# Side-chain changes in a nanobody modelled against a YwqK family antitoxin

The site on the YwqK family antitoxin of Pedobacter frigiditerrae posed a mixed chemical problem. Its strands and loops set aromatic and small nonpolar side chains beside polar and charged ones, so a binder had to cover hydrophobic surface without leaving buried polar groups unpaired. All structures and binding outcomes below were computed, not measured.

Target sequence: MLKYSFYIFLLITLFVLQACKHEKSDYLKIIKNVPVNHVNADSWDFKNVADTIYYKDKRFSGIQFALYPSGDTAFIKPCYAGLQEGISKTWYPNKQLADERLYISGKKEGVHKGWWPDGKLKFTYEFDNDEFNGVIKEWYNTGNPFKEFHMVKGYEEGSQKMWWINGKTKANYIIKNGRRYGLLGTKNCINVADSVFISR

Starting nanobody (VHH, 115 residues): QVQLVESGGALVQPGGSLRLSCAASGFTGVMLIMRWYRQAPGKEREWVAGMKNVKGEKSYEDSVKGRFTISRDDARNTVYLQMNSLKPEDTAVYYCNVPGFSGYWGQGTQVTVSS

Predicted structure:
């Protein structure tokens, strides 16, 4: 109860900030009030029809959750009208939070974070309407940086960096208007060409 | 992102056996709560078998009870469907599905039972 009240408060704050801009109504994303009924995902009454979740033959609204055989929580997934709505969480079997993801009407939104089993940060992603939009950061399980990409509406744009686990540069290039500028880093740069030549 | 890969489909004679596998990859830590579905040509996709995560309770569609067995290997993040005493009406594309979110379907594996 208190956690959902906190989430609603946080999301209302974000909504107010976005509403003050008035630039595009299709940028306004409203998180619906998810009912607080919790239902175990292993219930026989759940069915998937295409990409929509049904519970007892109705589009599911509530908190779907799953447990490990130990009884510890594996995930919680708020849903509204059969689609993910709000903040979903997953855990490792050792009870460490594995990721947090925001969905609005089934689409990935905002900042998503993931952790290694020891609690070190594994990734931070920024999404808008299921597309990467902002900064992608990933780390090795040592804590050393692995990737820092800049994304605009699903495409690489701006500085793109990768490192080997020893800290040496693996890739270091800039994407501008669909073109790649600059050389890859060390001899161990791999397969970034497929990602850098997609023009819009 | 979670990917599901079904395998083990084949052409088999009536009365034969197959074991289907569903391997999950690209995601860590989430327990597999498994459902198997099938879709025959020109028919709707229908539920076949499922397994609950806690206590391992299993459930089957009436036409496959006693012939099909669902099981899992948590260490491999893999679920199996053992299909015995196969009949021509078992001919279909078999899909696995991990409950939790819409859109988590595998590509399917074709099972053909033909004399």
């Amino acid at each position: 109860m208190l956690k959902y009240s906190f989430y609603i408060f946080l999301l209302i704050t974000l909504f107010v900030l976005q509403a003050c801009k008035h630039e595009k109504s299709d940028y306004l994303k409203i998180i619906k009030n998810v009912p607080v009924n919790h239902v175990n995902a292993d219930s026989w009454d759940f069915k998937n029809v295409a990409d929509t979740i049904y519970y007892k033959d109705k589009r599911f609204s509530g908190i779907q959750f799953a447990l490990y055989p130990s009884g510890d929580t594996a995930f919680i997934k708020p849903c509204y009208a059969g689609l993910q709505e709000g903040i979903s969480k997953t855990w490792y079997p050792n009870k460490q939070l594995a990721d947090e993801r925001l969905y609005i009407s089934g689409k990935k939104e905002g900042v998503h974070k993931g952790w290694w089993p020891d609690g070190k940060l594994k990734f931070t992603y920024e999404f808008d309407n299921d597309e990467f939009n902002g900064v992608i950061k990933e780390w090795y399980n040592t804590g050393n940086p692995f990737k820092e990409f800049h994304m605009v509406k699903g495409y690489e744009e701006g500085s793109q960096k990768m490192w080997w686990i020893n800290g040496k540069t693996k890739a270091n290039y800039i994407i501008k208007n669909g073109r790649r500028y600059g050389l890859l880093g060390t001899k161990n740069c791999i397969n970034v060409a497929d990602s850098v030549f997609i023009s819009r | 992102q979670v990917q599901l890969v079904e395998s083990g489909g084949a052409l088999v004679q009536p009365g034969g056996s197959l074991r289907l596998s569903c391997a999950a990859s690209g995601f860590t830590g989430v327990m597999l709560i498994m459902r198997w579905y099938r879709q025959a040509p020109g028919k709707e996709r229908e539920w076949v078998a499922g397994m609950k995560n806690v206590k391992g309770e299993k459930s089957y569609e009436d036409s496959v009870k006693g012939r099909f067995t669902i099981s899992r290997d948590d260490a491999r993040n893999t679920v199996y469907l053992q299909m015995n005493s196969l009949k021509p009406e078992d001919t279909a594309v078999y899909y696995c599905n991990v409950p939790g979110f819409s859109g988590y379907w595998g590509q399917g594996t074709q099972v053909t039972v033909s004399s």

Numbering ran sequentially along each chain and followed no antibody scheme. Mutations were always made in the binder, within its complementarity-determining regions (CDRs). Each design was built on and compared with the best so far, called the working design. Initially this was the starting nanobody, which the model could not place reliably on the target.

## 1. Positions 33 and 102

The first design had leucine in place of Ile33 (CDR1) and asparagine in place of Ser102 (CDR3), neither of which had assignable contacts. Following these mutations, the complex was predicted to be less stable, and both were dropped. The binder's placement remained uncertain, so contacts offered no explanation.

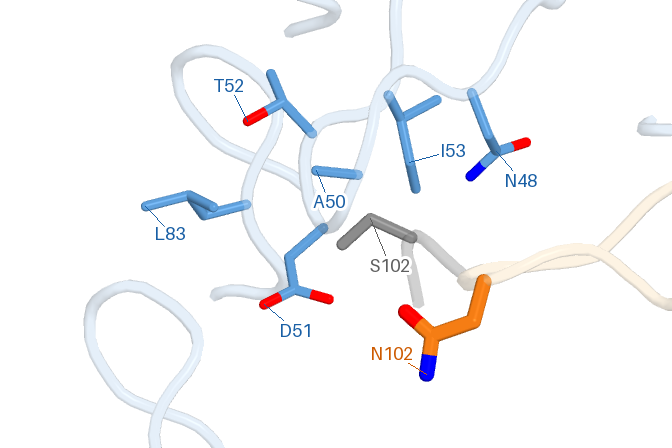
Asparagine in place of Ser102, with the old side chain gray, the new one orange and target residues, including Asn48, Asp51 and Leu83, blue. These views use one predicted model apiece and draw its polar contacts as dashes; some don't hold up in repeat predictions, and the text doesn't count them.

## 2. Position 52

Arginine was put in place of Lys52 (CDR2), whose partners were likewise unknown. Once this mutation was made, the modelled interaction was undermined, and lysine stayed. Arginine preserved the positive charge in a broader, flatter group, but no dependable pose emerged to show why that mattered.

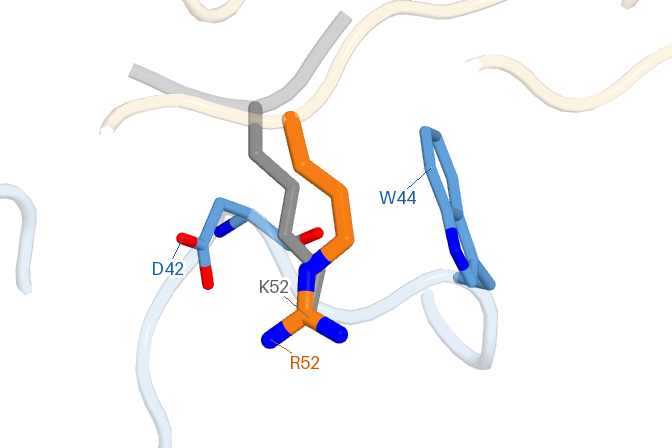
Arginine in place of Lys52, shown with target Asp42 and Trp44.

## 3. Positions 28 and 101

This design had leucine in place of Thr28 (CDR1) and threonine in place of Phe101 (CDR3), again with no established contacts to lose. The variant looked like a far better binder in the predictions and became the working design.

A credible pose now appeared. Leu28 lay against target Tyr68 and Thr90, while Thr101 met target Phe75 and Ser88 and hydrogen-bonded through its backbone to target Gln84. The two loops may have anchored the binder on the strand surface, although neither mutation could be credited alone.

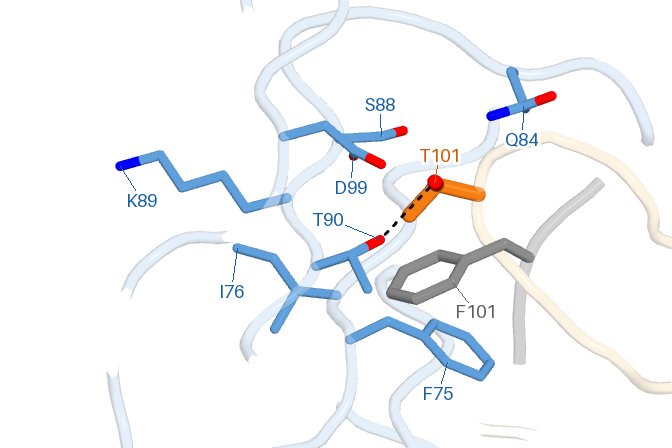
Threonine in place of Phe101, with the old binder superposed on the new pose, near target Phe75, Gln84 and Ser88.

## 4. Positions 52 and 99

Arginine was introduced in place of both Lys52, which rested on target Asp42 and Trp44, and Pro99 (CDR3), which grazed target Ala41 and Phe75. Evaluation suggested poorer binding in the model, and neither mutation was kept.

Arg52 remained against target Trp44 and formed a salt bridge with target Asp42 and a hydrogen bond to its backbone. Arg99 found no consistent partner. The pose shifted: binder Val30 gained target Tyr68, Ala74 and Phe75, but binder Leu28 and Met31 left that tyrosine, and binder Phe27 left target Ala98. The new bonds apparently did not compensate for the rearrangement.

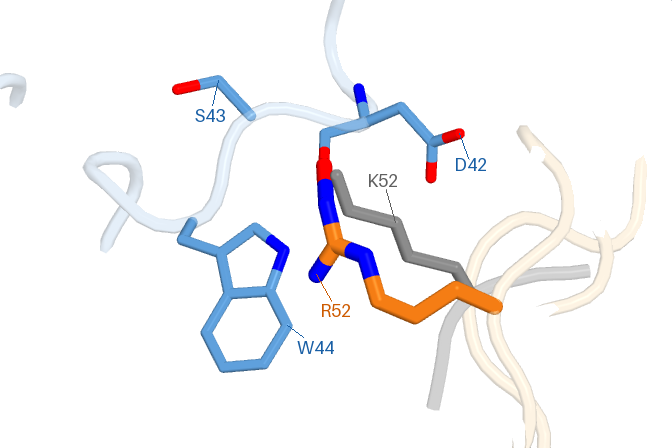
Arginine in place of Lys52, beside target Asp42, Ser43 and Trp44.

## 5. Position 33

Leucine was tested alone in place of Ile33, which contacted target Asp42. Following this mutation, the computed complex was far less stable, and isoleucine was retained. The binder no longer had a well-defined position. Because the two residues are isomers, the loss pointed to shape, perhaps a need for isoleucine's branch close to the backbone.

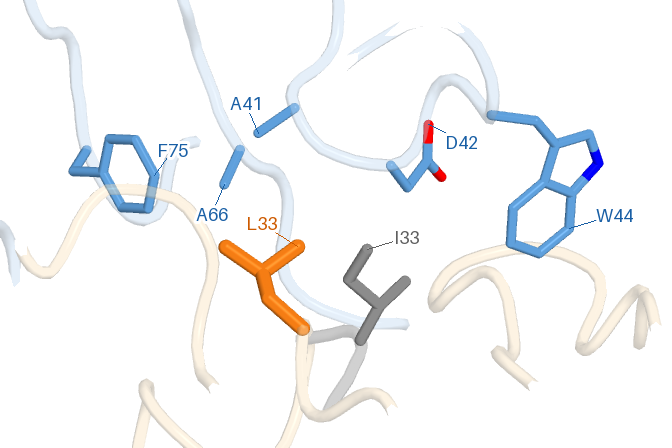
Leucine in place of Ile33, with target Ala41, Asp42, Trp44, Ala66 and Phe75.

## 6. Positions 28 and 31

This CDR1 design had threonine in place of Leu28, which touched target Tyr68 and Thr90, and isoleucine in place of Met31, which also touched Tyr68. Once both mutations were made, the predicted interaction was roughly preserved, and the working design stood.

Thr28 hydrogen-bonded to target Tyr68 and lay against target Thr90 and Tyr92, whereas Ile31 made no lasting contact. Binder Lys52 gained a salt bridge to target Asp42 and a hydrogen bond to its backbone, while binder Phe27 lost target Thr90, Tyr92 and Ala98. Polar gains plausibly balanced lost packing, and leucine at 28 seemed dispensable in this combination.

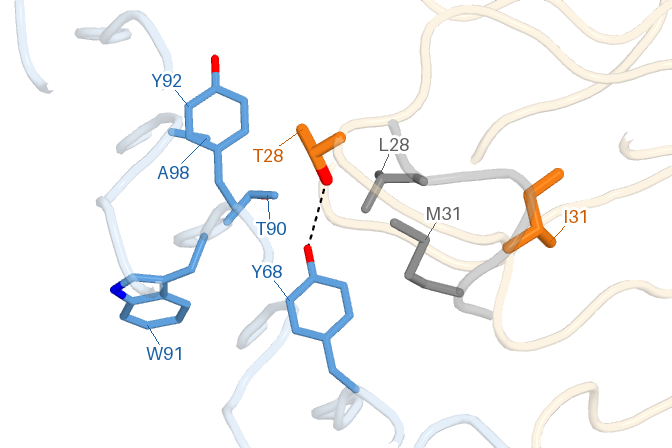
Threonine in place of Leu28 and isoleucine in place of Met31, with the old binder superposed on the new pose, near target Tyr68, Thr90 and Tyr92.

## 7. Positions 29 and 52

Leucine in place of Gly29 (CDR1), which had no persistent target contact, was combined with arginine in place of Lys52, the neighbor of target Asp42 and Trp44. The variant looked like a much worse binder in the model and was discarded. It could not be placed with confidence, and this design alone did not separate the two effects.

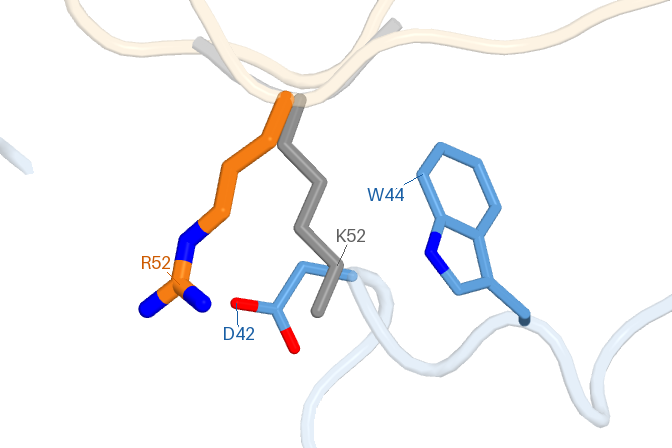
Arginine in place of Lys52, overlaid on the earlier pose beside target Asp42 and Trp44.

## 8. Positions 57 and 104

Lysine was put in place of Glu57 (CDR2), which lay against target Trp44 and hydrogen-bonded to it, and glycine in place of Tyr104 (CDR3), which had no regular target partner. Evaluation predicted much poorer binding, and both mutations were rejected.

No reliable pose remained. Lysine cannot accept a hydrogen bond from an indole NH as glutamate can, but removing the tyrosine ring might also have loosened CDR3.

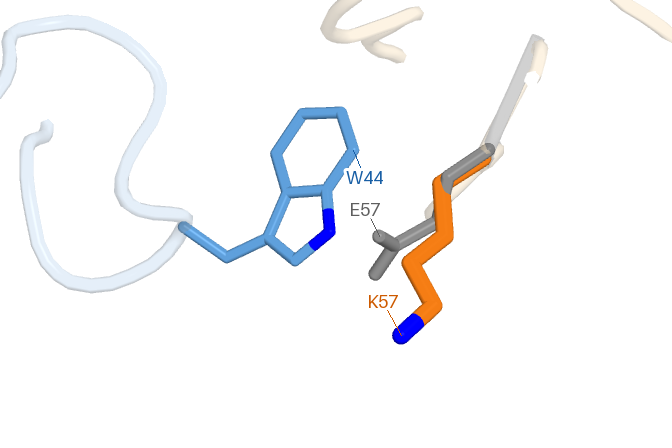
Lysine in place of Glu57, overlaid on the earlier pose beside target Trp44.

## 9. Position 29

Leucine in place of Gly29, a residue without consistent target contacts, was now examined alone. Following this mutation, the complex was predicted to be far less stable, so glycine remained. The defined pose was lost, meaning that this mutation could have accounted for design 7 by itself. Contacts did not explain the effect, but CDR1 may have needed a backbone conformation that glycine adopts more easily.

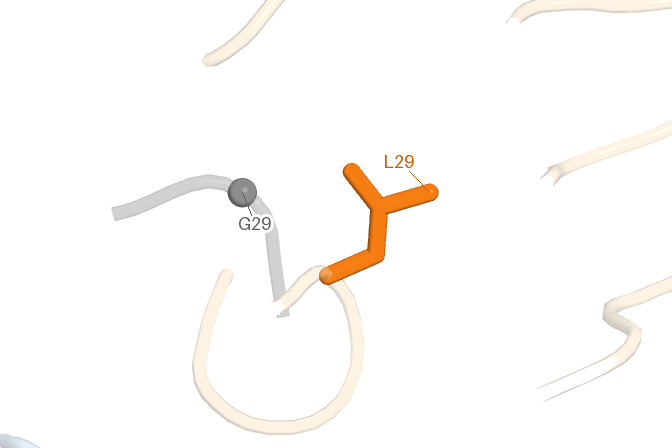
Leucine in place of Gly29, overlaid on the earlier pose, with no target residue near enough to draw.

## 10. Positions 33 and 57

This design had phenylalanine in place of Ile33, which met target Asp42, and valine in place of Glu57, the hydrogen-bond partner of target Trp44. Once these mutations were made, the modelled interaction was severely undermined, and neither was adopted.

The binder's placement became uncertain. The ring may have fitted poorly where even leucine was unsuitable, and valine, like lysine, removed a hydrogen-bond acceptor. Either could have been responsible.

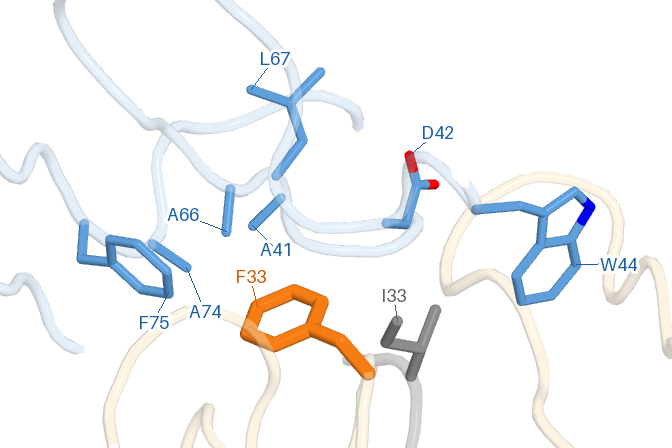
Phenylalanine in place of Ile33, with target residues including Asp42, Trp44, Ala66 and Phe75.

## 11. Position 52

Isoleucine was put in place of Lys52, which rested on target Asp42 and Trp44. The variant looked like a far worse binder by computation, lacked a convincing pose and was set aside. Lysine probably suited this spot by offering a slender hydrocarbon chain to the tryptophan and a positive charge near the aspartate. Isoleucine lacked both the reach and the charge, and the arginine result in design 2 hinted that charge alone was insufficient.

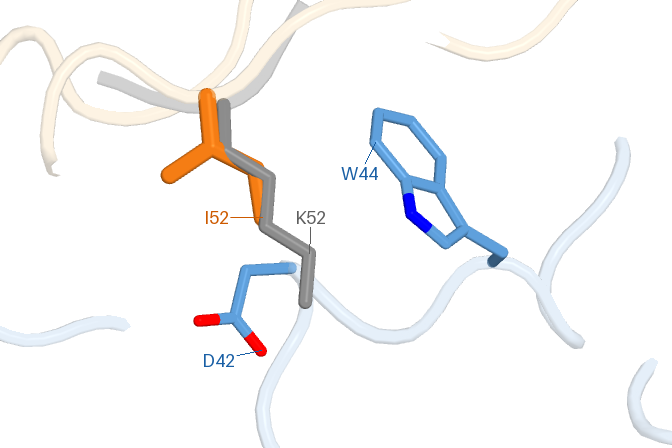
Isoleucine in place of Lys52, overlaid on the earlier pose beside target Asp42 and Trp44.

## 12. Positions 99 and 101

Arginine was put in place of Pro99, which only brushed target Ala41 and Phe75. It was paired with phenylalanine in place of Thr101, which contacted target Phe75, Ser88 and Gln84. Evaluation suggested better binding in the model, and this became the working design.

In a shifted pose, Arg99 hydrogen-bonded to the backbone of target Ala41 and Ser43. Phe101 covered target Phe75, Lys77, Ser88 and Thr90, with a backbone hydrogen bond to Lys77. Binder Val30 gained target Tyr68, binder Leu32 gained target Ala41, and binder Lys52 bonded to the backbone of target Asp42. Binder Phe27 and Leu28 lost some packing.

The two mutations may have cooperated, since Arg99 had found no partner in design 4 and Phe101 had been present in the poorly placed starting nanobody.

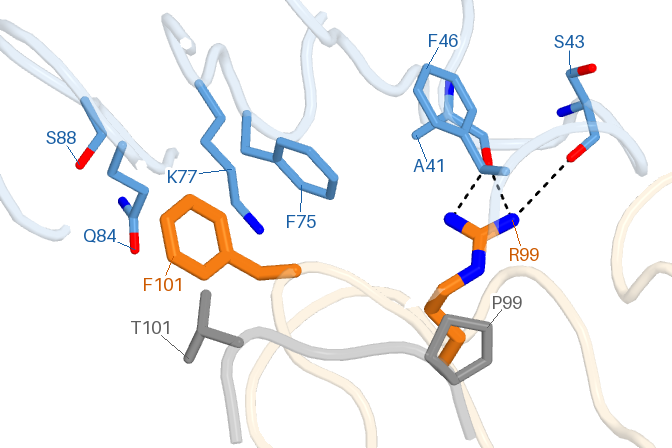
Phenylalanine in place of Thr101 and arginine in place of Pro99, with the old binder superposed on the new pose, near target Ala41, Ser43, Phe75 and Lys77.

## 13. Positions 30 and 50

This design had glycine in place of Val30 (CDR1), which sat against target Tyr68, Ala74 and Phe75, and arginine in place of Gly50 (CDR2), which lightly touched target Trp44. Following these mutations, the predicted complex was much less stable, and both were abandoned.

The model no longer settled on a pose. Glycine may have left a hydrophobic patch uncovered, arginine may have crowded the tryptophan, or both.

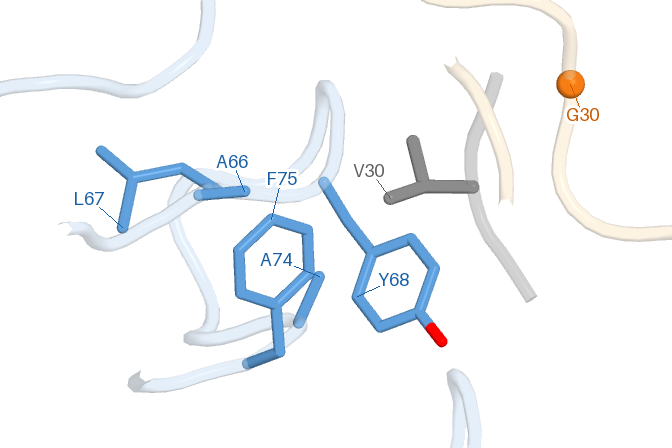
Glycine in place of Val30, overlaid on the earlier pose near target Tyr68, Ala74 and Phe75.

## 14. Positions 100 and 101

Aspartate was put in place of Gly100 (CDR3), which skimmed target Phe75, and leucine in place of Phe101, which spanned target Phe75, Lys77, Ser88 and Thr90. Once these mutations were made, the computed interaction was greatly weakened, and the working design was kept.

Asp100 hydrogen-bonded to target Asn48, but Leu101 held no stable contact, and binder Leu32 left target Ala66. Binder Lys52 gained a salt bridge to target Asp42, and binder Ser59 reached target Trp44. These additions apparently could not replace the lost packing, which either mutation might have disrupted.

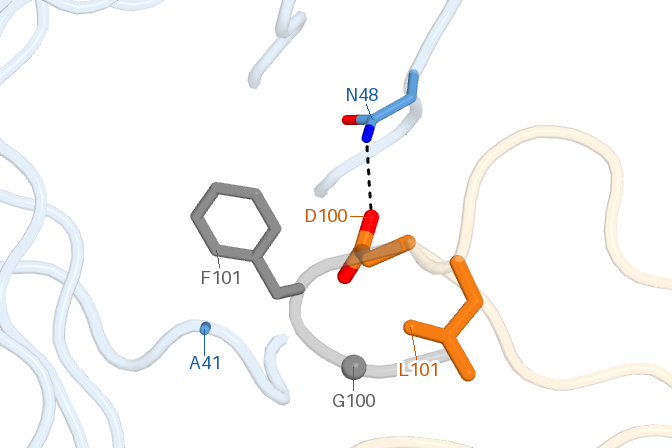
Leucine in place of Phe101 and aspartate in place of Gly100, with the old binder superposed on the new pose, near target Ala41 and Asn48.

## 15. Position 30

Isoleucine was put in place of Val30, which contacted target Tyr68, Ala74 and Phe75. The variant looked like a better binder in the predictions and was carried forward. Ile30 kept the same three partners, so its extra methylene group probably filled the patch more completely while preserving valine's branching.

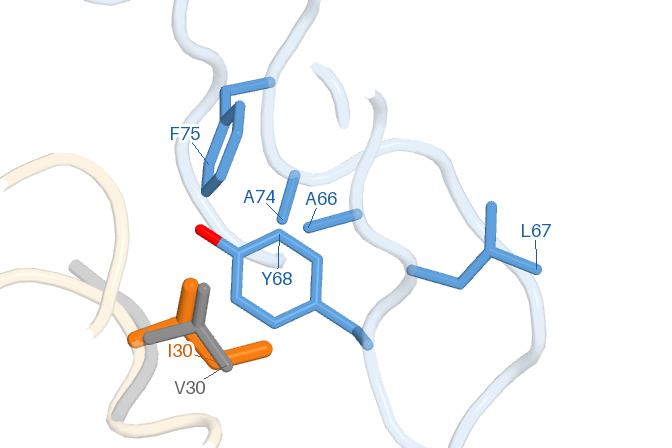
Isoleucine in place of Val30, with target residues including Tyr68, Ala74 and Phe75.

## The resulting design and the target's preferences

Design 15 was the best overall, differing from the start by Leu28, Ile30 and Arg99. It was predicted to bind far better than the starting nanobody, with moderate confidence in its interface.

Final sequence: QVQLVESGGALVQPGGSLRLSCAASGFLGIMLIMRWYRQAPGKEREWVAGMKNVKGEKSYEDSVKGRFTISRDDARNTVYLQMNSLKPEDTAVYYCNVRGFSGYWGQGTQVTVSS

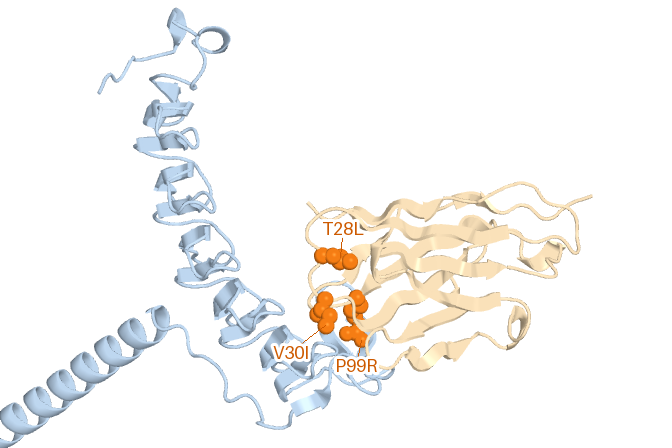
The whole final complex, with the target pale blue, the binder pale orange and side chains that differ from the start as orange spheres.

The predictions favored hydrophobic coverage around target Phe75, approached by three binder residues. Ile30 also reached target Tyr68 and Ala74, Leu32 reached target Ala41 and Ala66, and the aromatic Phe101 extended over target Lys77, Ser88 and Thr90.

The neighboring target loop called for a mixture of packing and hydrogen bonds. Binder Ile33 and Lys52 lay against target Asp42 and Trp44, with the lysine also bonding to the Asp42 backbone. Binder Glu57 supplied an acceptor for target Trp44, and binder Arg99, favored when introduced with Phe101, bonded to the backbone of target Ala41.

In the binder, single mutations argued against leucine at 29 or 33 and against arginine or isoleucine at 52. Paired mutations cautioned, less conclusively, against removing the side chain at 30 or the carboxylate at 57, or enlarging the glycines at 50 and 100. Overall, the predictions favored close-fitting side chains and gave no net reward for a salt bridge to target Asp42 when packing was lost elsewhere.